# A minibinder against human C11orf68

The starting design, a 92-residue minibinder, rests its first helix and second strand against helices and loops of human UPF0696 protein C11orf68.

Target sequence: EDGFTAEHLAAEAMAADMDPWLVFDARTTPATELDAWLAKYPPSQVTRYGDPGSPNSEPVGWIAVYGQGYSPNSGDVQGLQAAWEALQTSGRPITPGTLRQLAITHHVLSGKWLMHLAPGFKLDHAWAGIARAVVEGQLQVAKVSPRAKEGGRQVICVYTDDFTDRLGVLEADSAIRAAGIKCLLTYKPDVYTYLGIYRANRWHLCPTLYESRFQLGGSARGSRVLDRANNVELT

Starting binder: SVTIRVEIRLGDRTYRFYWVVDSPEELRRFIELILEWLRYLGVDEVTVEVKADSPEEAREIAEILRELFKELGFKDVTIRVEGDKVEVTGTL

A model of the two together, with the target as the first chain:
Amino acid sequence: EDGFTAEHLAAEAMAADMDPWLVFDARTTPATELDAWLAKYPPSQVTRYGDPGSPNSEPVGWIAVYGQGYSPNSGDVQGLQAAWEALQTSGRPITPGTLRQLAITHHVLSGKWLMHLAPGFKLDHAWAGIARAVVEGQLQVAKVSPRAKEGGRQVICVYTDDFTDRLGVLEADSAIRAAGIKCLLTYKPDVYTYLGIYRANRWHLCPTLYESRFQLGGSARGSRVLDRANNVELT
Amino acid sequence: SVTIRVEIRLGDRTYRFYWVVDSPEELRRFIELILEWLRYLGVDEVTVEVKADSPEEAREIAEILRELFKELGFKDVTIRVEGDKVEVTGTL
């Protein structure tokens, strides 16, 4: 019924990016403080706009944990976007290989594993496990959305620094599973986000590069990973 | 289709966003949502760059953006239309 749901979500995501973040930064904060921080700011209780009774009194766009090795570098996003615009008017075919090459050329190589969970214990537990994995060095950077007023699903994003490095992406999946995460994971390169390419797009591109499904006893990784572009199981 | 670039200045930070929408009608609703959020956040300067499918569509979009910037209280609004491209800048 609401014809602007996808646009509304995109605008909300942009606004969240620009609002203040609650950050545990392992580069400047001792690891021994993590558990107290997690107890103070569980994502199911941190509210987007600082509702009465929540642990935050100000708006929060994201809750994040930065690992010891985190070095922010989004690459040449402006050049990426300019090249993308020029390519669209060139008449040349646009394929997944096109996006990969643009990402490589402009050094916009990061990507993220995503999981969606309802507010509550499972979300807070999953986030705590991810946050510990980041501080301990098994993962680099993660963020989780705060609780929305509507009480809808929240998202945990676990970043990797190079989506073209398949081994590195699979190692992040394994680290997520080692943290006890059993839900469906999807992997999206940041290049799609920076170019505003979502699931429904006129080029029929699939922004989800991989899917990971938990698999007890089936593989050393604890998951089964599907390459969506080639419809091939990697594990 | 309509390509939208938004550049936002907030303090000493610059944010850049990029989207593609299907029509000028979708553009109006999308930009209205974005500008409302930006006004709420108190950003310093917004530049919206749009590439339309035709010069006629670009002129239609320029008028839409001019109206939205003014209705939402942006100041020092400047509009440049060159062929199928529109650039609107406003401050708060």
């Amino acid at each position: 019924e609401d014809g602007f749901t996808a646009e509304h979500l995109a605008a909300e995501a942009m606004a969240a990016d620009m609002d203040p973040w609650l950050v545990f930064d392992a580069r400047t904060t001792p690891a021994t403080e993590l558990d107290a921080w997690l107890a103070k700011y569980p994502p199911s209780q941190v509210t987007r706009y600082g509702d009465p009774g929540s642990p935050n009194s100000e708006p929060v766009g994201w809750i994040a944990v930065y690992g010891q090795g985190y070095s922010p570098n989004s690459g040449d996003v402006q050049g990426l976007q300019a090249a993308w615009e020029a390519l669209q008017t060139s008449g040349r075919p646009i394929t997944p290989g096109t996006l990969r090459q643009l990402a490589i050329t402009h050094h916009v190589l990061s990507g993220k594993w995503l999981m969606h969970l309802a507010p509550g214990f499972k979300l807070d537990h999953a986030w705590a496990g991810i946050a510990r994995a980041v501080v301990e060095g098994q993962l680099q950077v993660a963020k989780v959305s705060p609780r929305a007023k509507e009480g809808g699903r929240q998202v945990i994003c676990v970043y990797t620094d190079d989506f073209t490095d398949r081994l590195g992406v699979l190692e992040a999946d394994s680290a997520i599973r080692a943290a006890g995460i059993k839900c469906l994971l999807t992997y999206k390169p940041d290049v799609y986000t920076y170019l505003g390419i979502y699931r429904a797009n006129r080029w029929h591109l699939c922004p989800t590069l991989y899917e990971s499904r938990f698999q007890l006893g089936g593989s050393a990784r604890g998951s089964r990973v599907l390459d969506r572009a080639n419809n091939v199981e990697l594990t | 289709s309509v390509t939208i670039r938004v550049e936002i200045r907030l303090g000493d930070r610059t944010y850049r966003f990029y989207w593609v929408v299907d029509s000028p009608e979708e553009l109006r609703r999308f930009i209205e949502l974005i500008l409302e959020w930006l006004r709420y956040l108190g950003v310093d300067e917004v530049t919206v760059e749009v590439k339309a499918d035709s010069p006629e569509e670009a002129r239609e979009i320029a008028e839409i953006l001019r109206e939205l910037f003014k209705e939402l209280g942006f100041k020092d609004v400047t509009i440049r239309v060159e062929g199928d491209k529109v650039e609107v800048t406003g401050t708060l």

Binder helix 1 covers the target helix running from E7 to M18, while strand 2 reaches from target M14 and M18 to target W84 and L195. All structures and outcomes here are computed predictions, untested by experiment. Each variant modifies the baseline, the best binder so far.

## Helix 1 and the neighbouring strands

Problem: What follows from R16->S in strand 2 with L41->N in helix 1?

Solution: The variant scores far below the baseline. R16 originally touches target Q78, and L41 covers target A15 and M18. Polar asparagine may suit that nonpolar patch poorly, but no reliable pose emerges, and either substitution could be responsible.

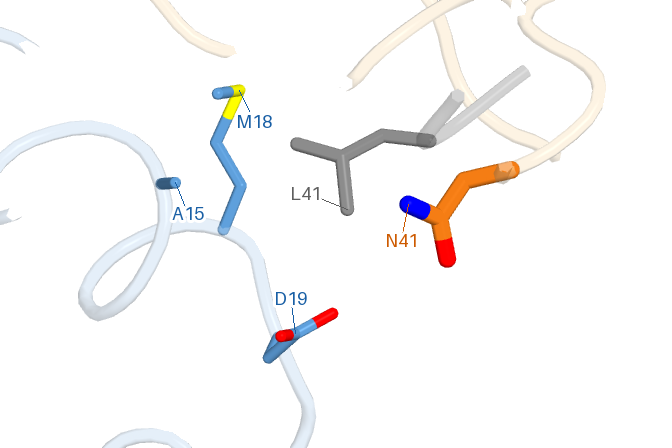
L41->N beside target A15 and M18, with the old side chain gray, the new one orange and target residues blue. Here and below, any dashes link polar atoms that lie close in one sampled model; the discussion ignores those that don't recur across predictions.

Problem: How does L10->K in strand 1 fare with F30->Y in helix 1?

Solution: The pair is superior by the score and becomes the baseline. Y30 keeps the contacts with target E7 and A10 and adds target A6, while K10 gives up a marginal contact with target M18. Binder R29 gains a salt bridge to target E7, which may help.

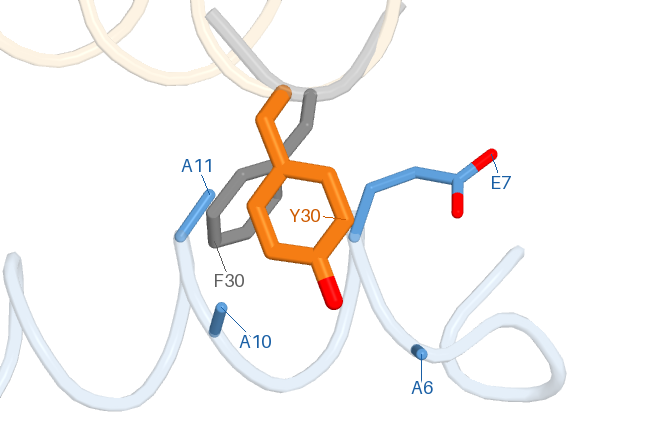
F30->Y near target A6, E7 and A10.

Problem: What if T3->R in strand 1 accompanies the reversal Y30->F?

Solution: This is predicted to boost binding, and both are kept. The longer, positive R3 lies against acidic target E85, which threonine only grazes. F30 loses target A6, suggesting that contact is dispensable.

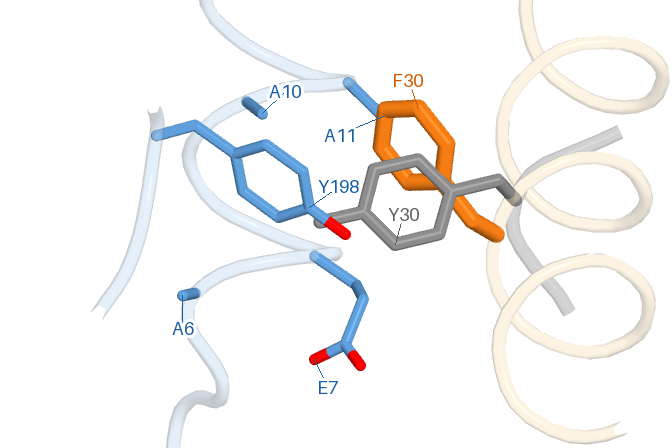
Y30->F near target A6, E7 and A10.

Problem: How does I8->T in strand 1 perform alongside F30->Y?

Solution: It underperforms in silico and is dropped. T8 still meets target M18, but offers less nonpolar surface, and binder R5 loses its salt bridge to target E85. Y30 again reaches target A6; since it also appears in an improved variant, threonine is the likelier liability.

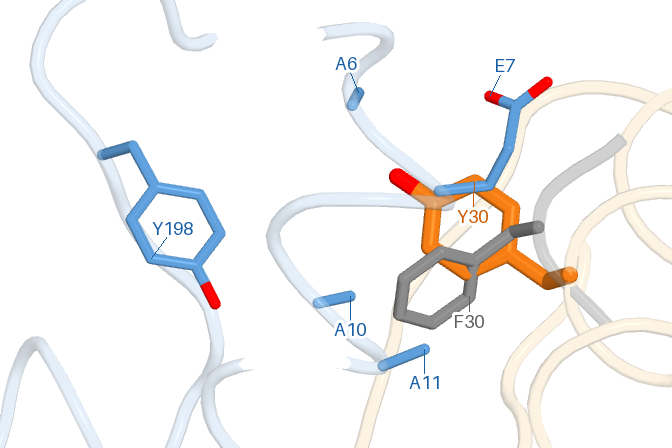
F30->Y among target A6, E7, A10 and Y198.

## The sheet and its edge

Problem: What does R3->L do alone?

Solution: It is predicted to diminish binding greatly, so R3 stays. Leucine still touches target E85 but cannot complement its charge. Elsewhere, binder R5 loses a hydrogen bond to target Q81, and binder W19 leaves target M14, so the cost may be partly indirect.

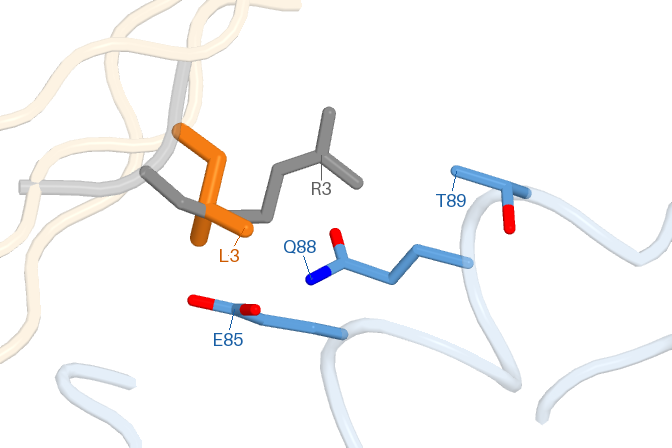
R3->L beside target E85, Q88 and T89.

Problem: What comes of R3->T with V20->L in strand 2?

Solution: The variant scores slightly above the baseline and replaces it. L20 keeps the backbone hydrogen bond to target G196 and adds packing against target W203, plausibly through its longer side chain. T3 only brushes target E85 and Q88, so arginine appears unnecessary there.

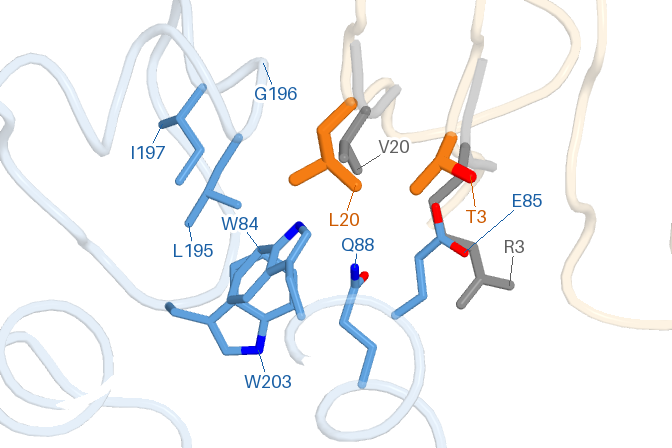
V20->L and R3->T with target E85, Q88, G196 and W203.

Problem: Where does L20->V with L33->W in helix 1 rank?

Solution: It is far inferior by the score and is discarded. In the baseline, L20 meets target G196 and W203, and L33 meets target E7 and H8. Bulky tryptophan might crowd that helix, but the variant has no dependable pose to inspect.

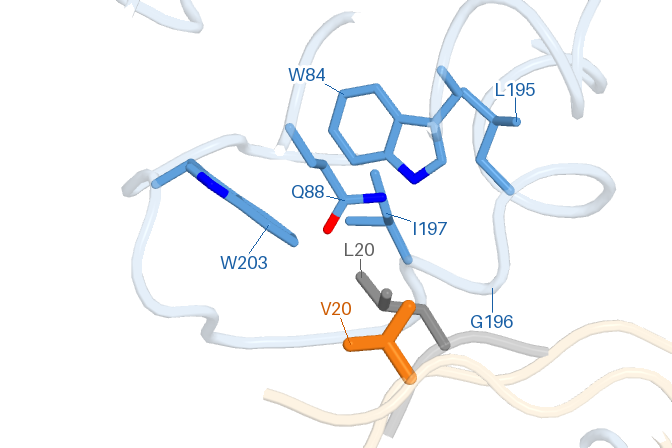
L20->V near target L195, G196 and W203.

Problem: What happens when L20->V is paired with T14->R in strand 2?

Solution: The pair underperforms badly in silico, leaving the baseline in place. V20 barely reaches target G196 and W203, while neither residue at binder position 14 holds a stable target contact. A loosened strand edge may contribute, although earlier baselines tolerate valine.

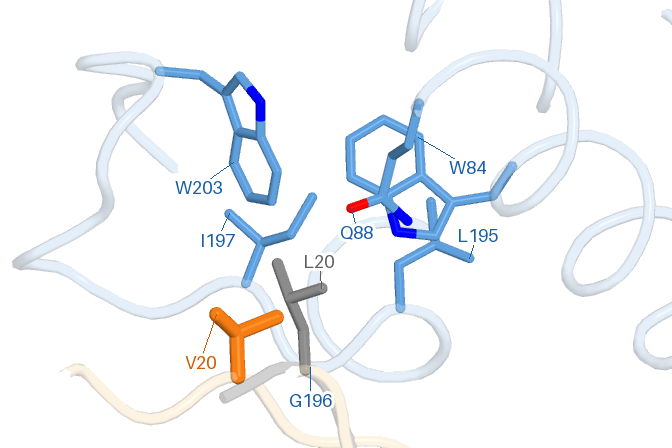
L20->V with target W84, G196 and W203.

Problem: And L20->V with K51->W in strand 3?

Solution: This scores far below the baseline and is not kept. V20 retains both target partners, and W51 lies against target E85 and Q88, where lysine only skims target E85 and T89. Losing positive charge near a glutamate may matter, but the contacts do not clearly explain so large a drop.

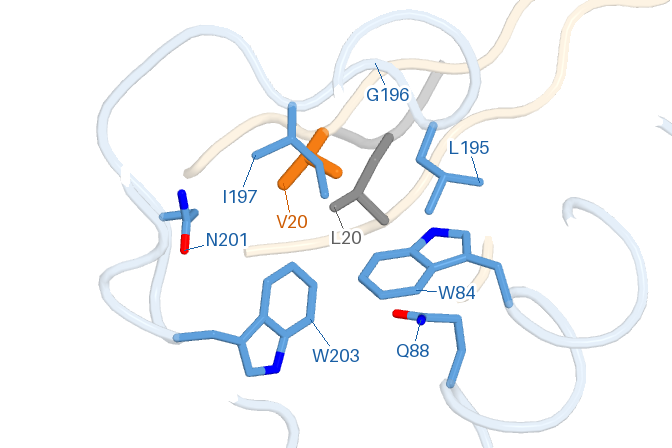
L20->V beside target G196, N201 and W203.

## Charged and aromatic positions

Problem: What results from L20->V with E26->R in helix 1?

Solution: The score is essentially level, and the baseline stands. E26 forms a salt bridge with target R199 but sits near the like charge of target E7. R26 instead pairs with that glutamate and hydrogen-bonds to the backbone of target G3. V20 loses target W203, so a gain and a loss may cancel.

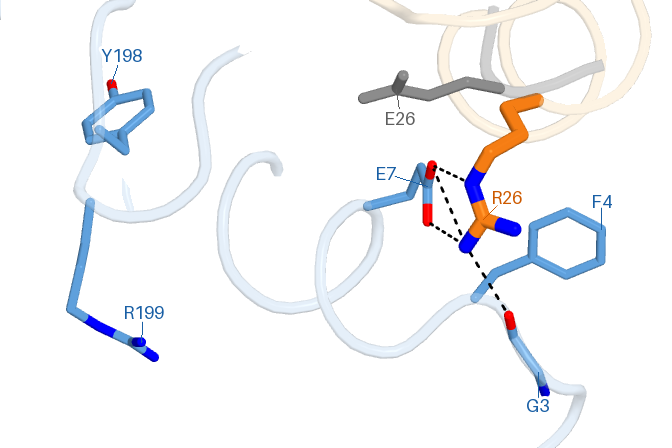
E26->R among target G3, E7 and R199.

Problem: How does E26->R fare with Y15->W in strand 2?

Solution: The variant outperforms the baseline in silico, and both substitutions carry forward. W15 covers target M18, as tyrosine does. R26 again engages target G3, F4 and E7, despite nearby positive target R199, which now pairs with binder D22. With L20 retained, improved charge matching is a plausible cause, though W15 may contribute.

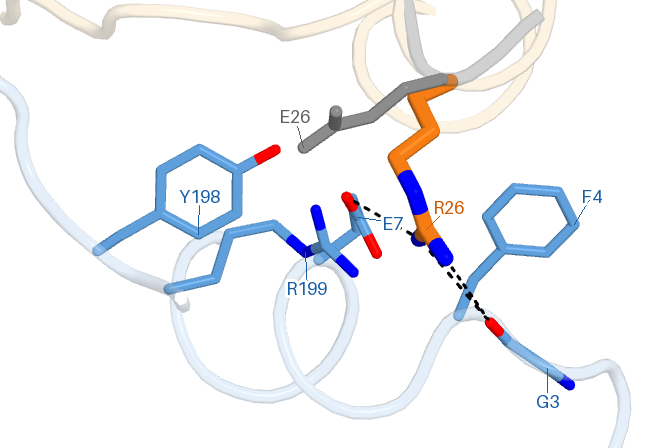
E26->R near target G3, F4, E7 and R199.

Problem: What is the combined effect of W15->Y, L20->F and R26->E?

Solution: They are predicted to diminish binding sharply and are rejected. Y15 still meets target M18, but E26 again faces the like charge of target E7. F20 spreads across the target loop, and the backbone pairing with target G196 shifts to binder Y18. The ring may therefore add a cost beyond the two reversals.

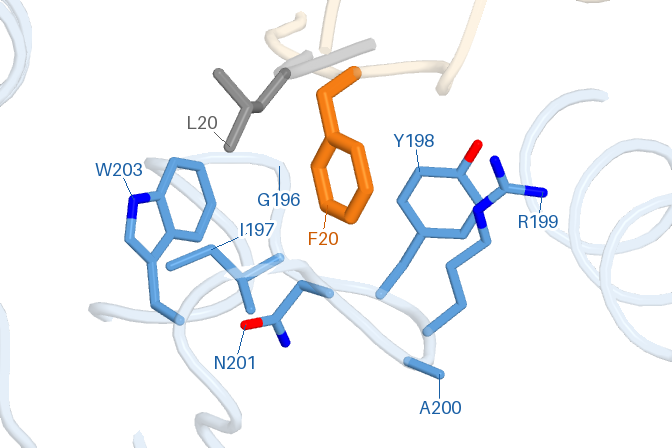
L20->F beside target G196, Y198, R199 and W203.

Problem: How do I8->W and, in strand 2, Y18->I compare with the baseline?

Solution: They score far below it, and neither is adopted. I8 normally touches target M18, while Y18 lies against target Q81, W84 and L195 and hydrogen-bonds to target E85. Isoleucine lacks that ring and hydroxyl, and tryptophan may be oversized, but without a trustworthy pose both explanations are tentative.

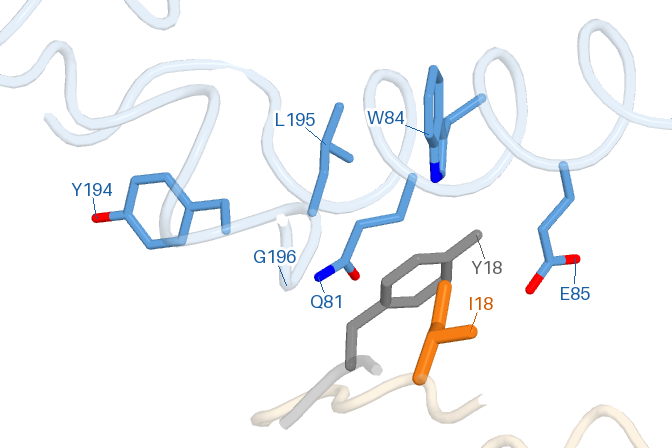
Y18->I among target Q81, W84, E85 and L195.

Problem: What does W19->M in strand 2 do by itself?

Solution: By the score it is far inferior, so W19 stays. Tryptophan spans target M14 and Y198; methionine keeps the latter but trades the former for target E7 and A10. Binder Y18 also loses target W84, suggesting that the broad, rigid ring helps seat the strand.

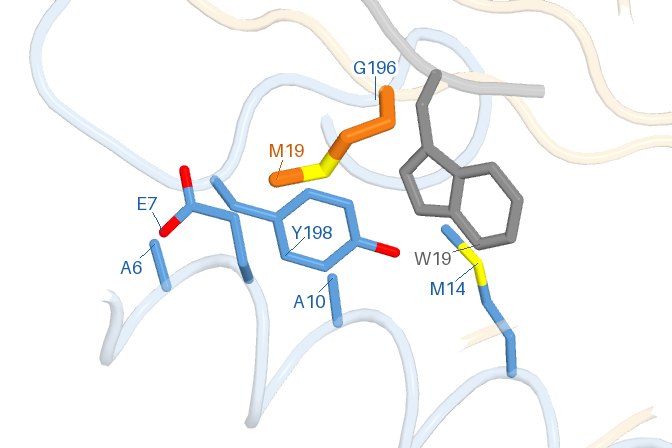
W19->M with target E7, A10, M14 and Y198.

## The whole interface

The best design carries L10->K, Y15->W, V20->L and E26->R. It scores far above the start, with a confidently predicted interface.

Final binder: SVTIRVEIRKGDRTWRFYWLVDSPERLRRFIELILEWLRYLGVDEVTVEVKADSPEEAREIAEILRELFKELGFKDVTIRVEGDKVEVTGTL

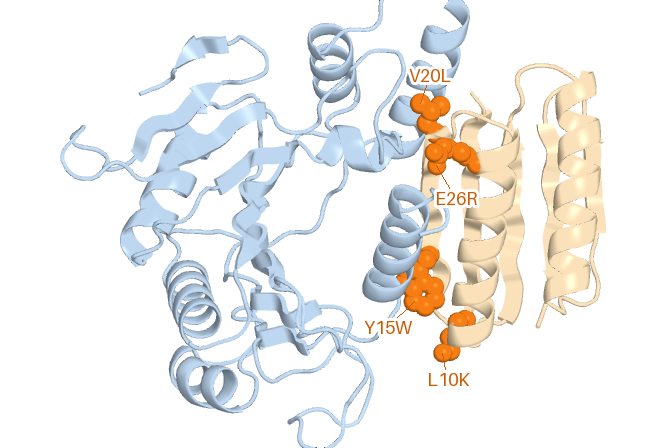
The final complex, with the target pale blue, the binder pale orange and side chains that differ from the start as orange spheres.

The predictions favor nonpolar cover over target M14, A15 and M18, supplied by binder I8, W15, F17, I34, W37, L38 and L41. Along the binder's strand edge they favor aromatic Y18 and W19, followed by leucine at 20, which meets target G196 and W203. Positive binder side chains at 5, 26 and 29 complement target E85, E7 and D2, respectively.

The clearest things to avoid in the binder are leucine at 3 and methionine at 19, each tested alone. Polar residues at 8 or 41, tryptophan at 8, 33 or 51, isoleucine at 18, and valine or phenylalanine at 20 also look unfavorable, though that evidence comes only from combined substitutions.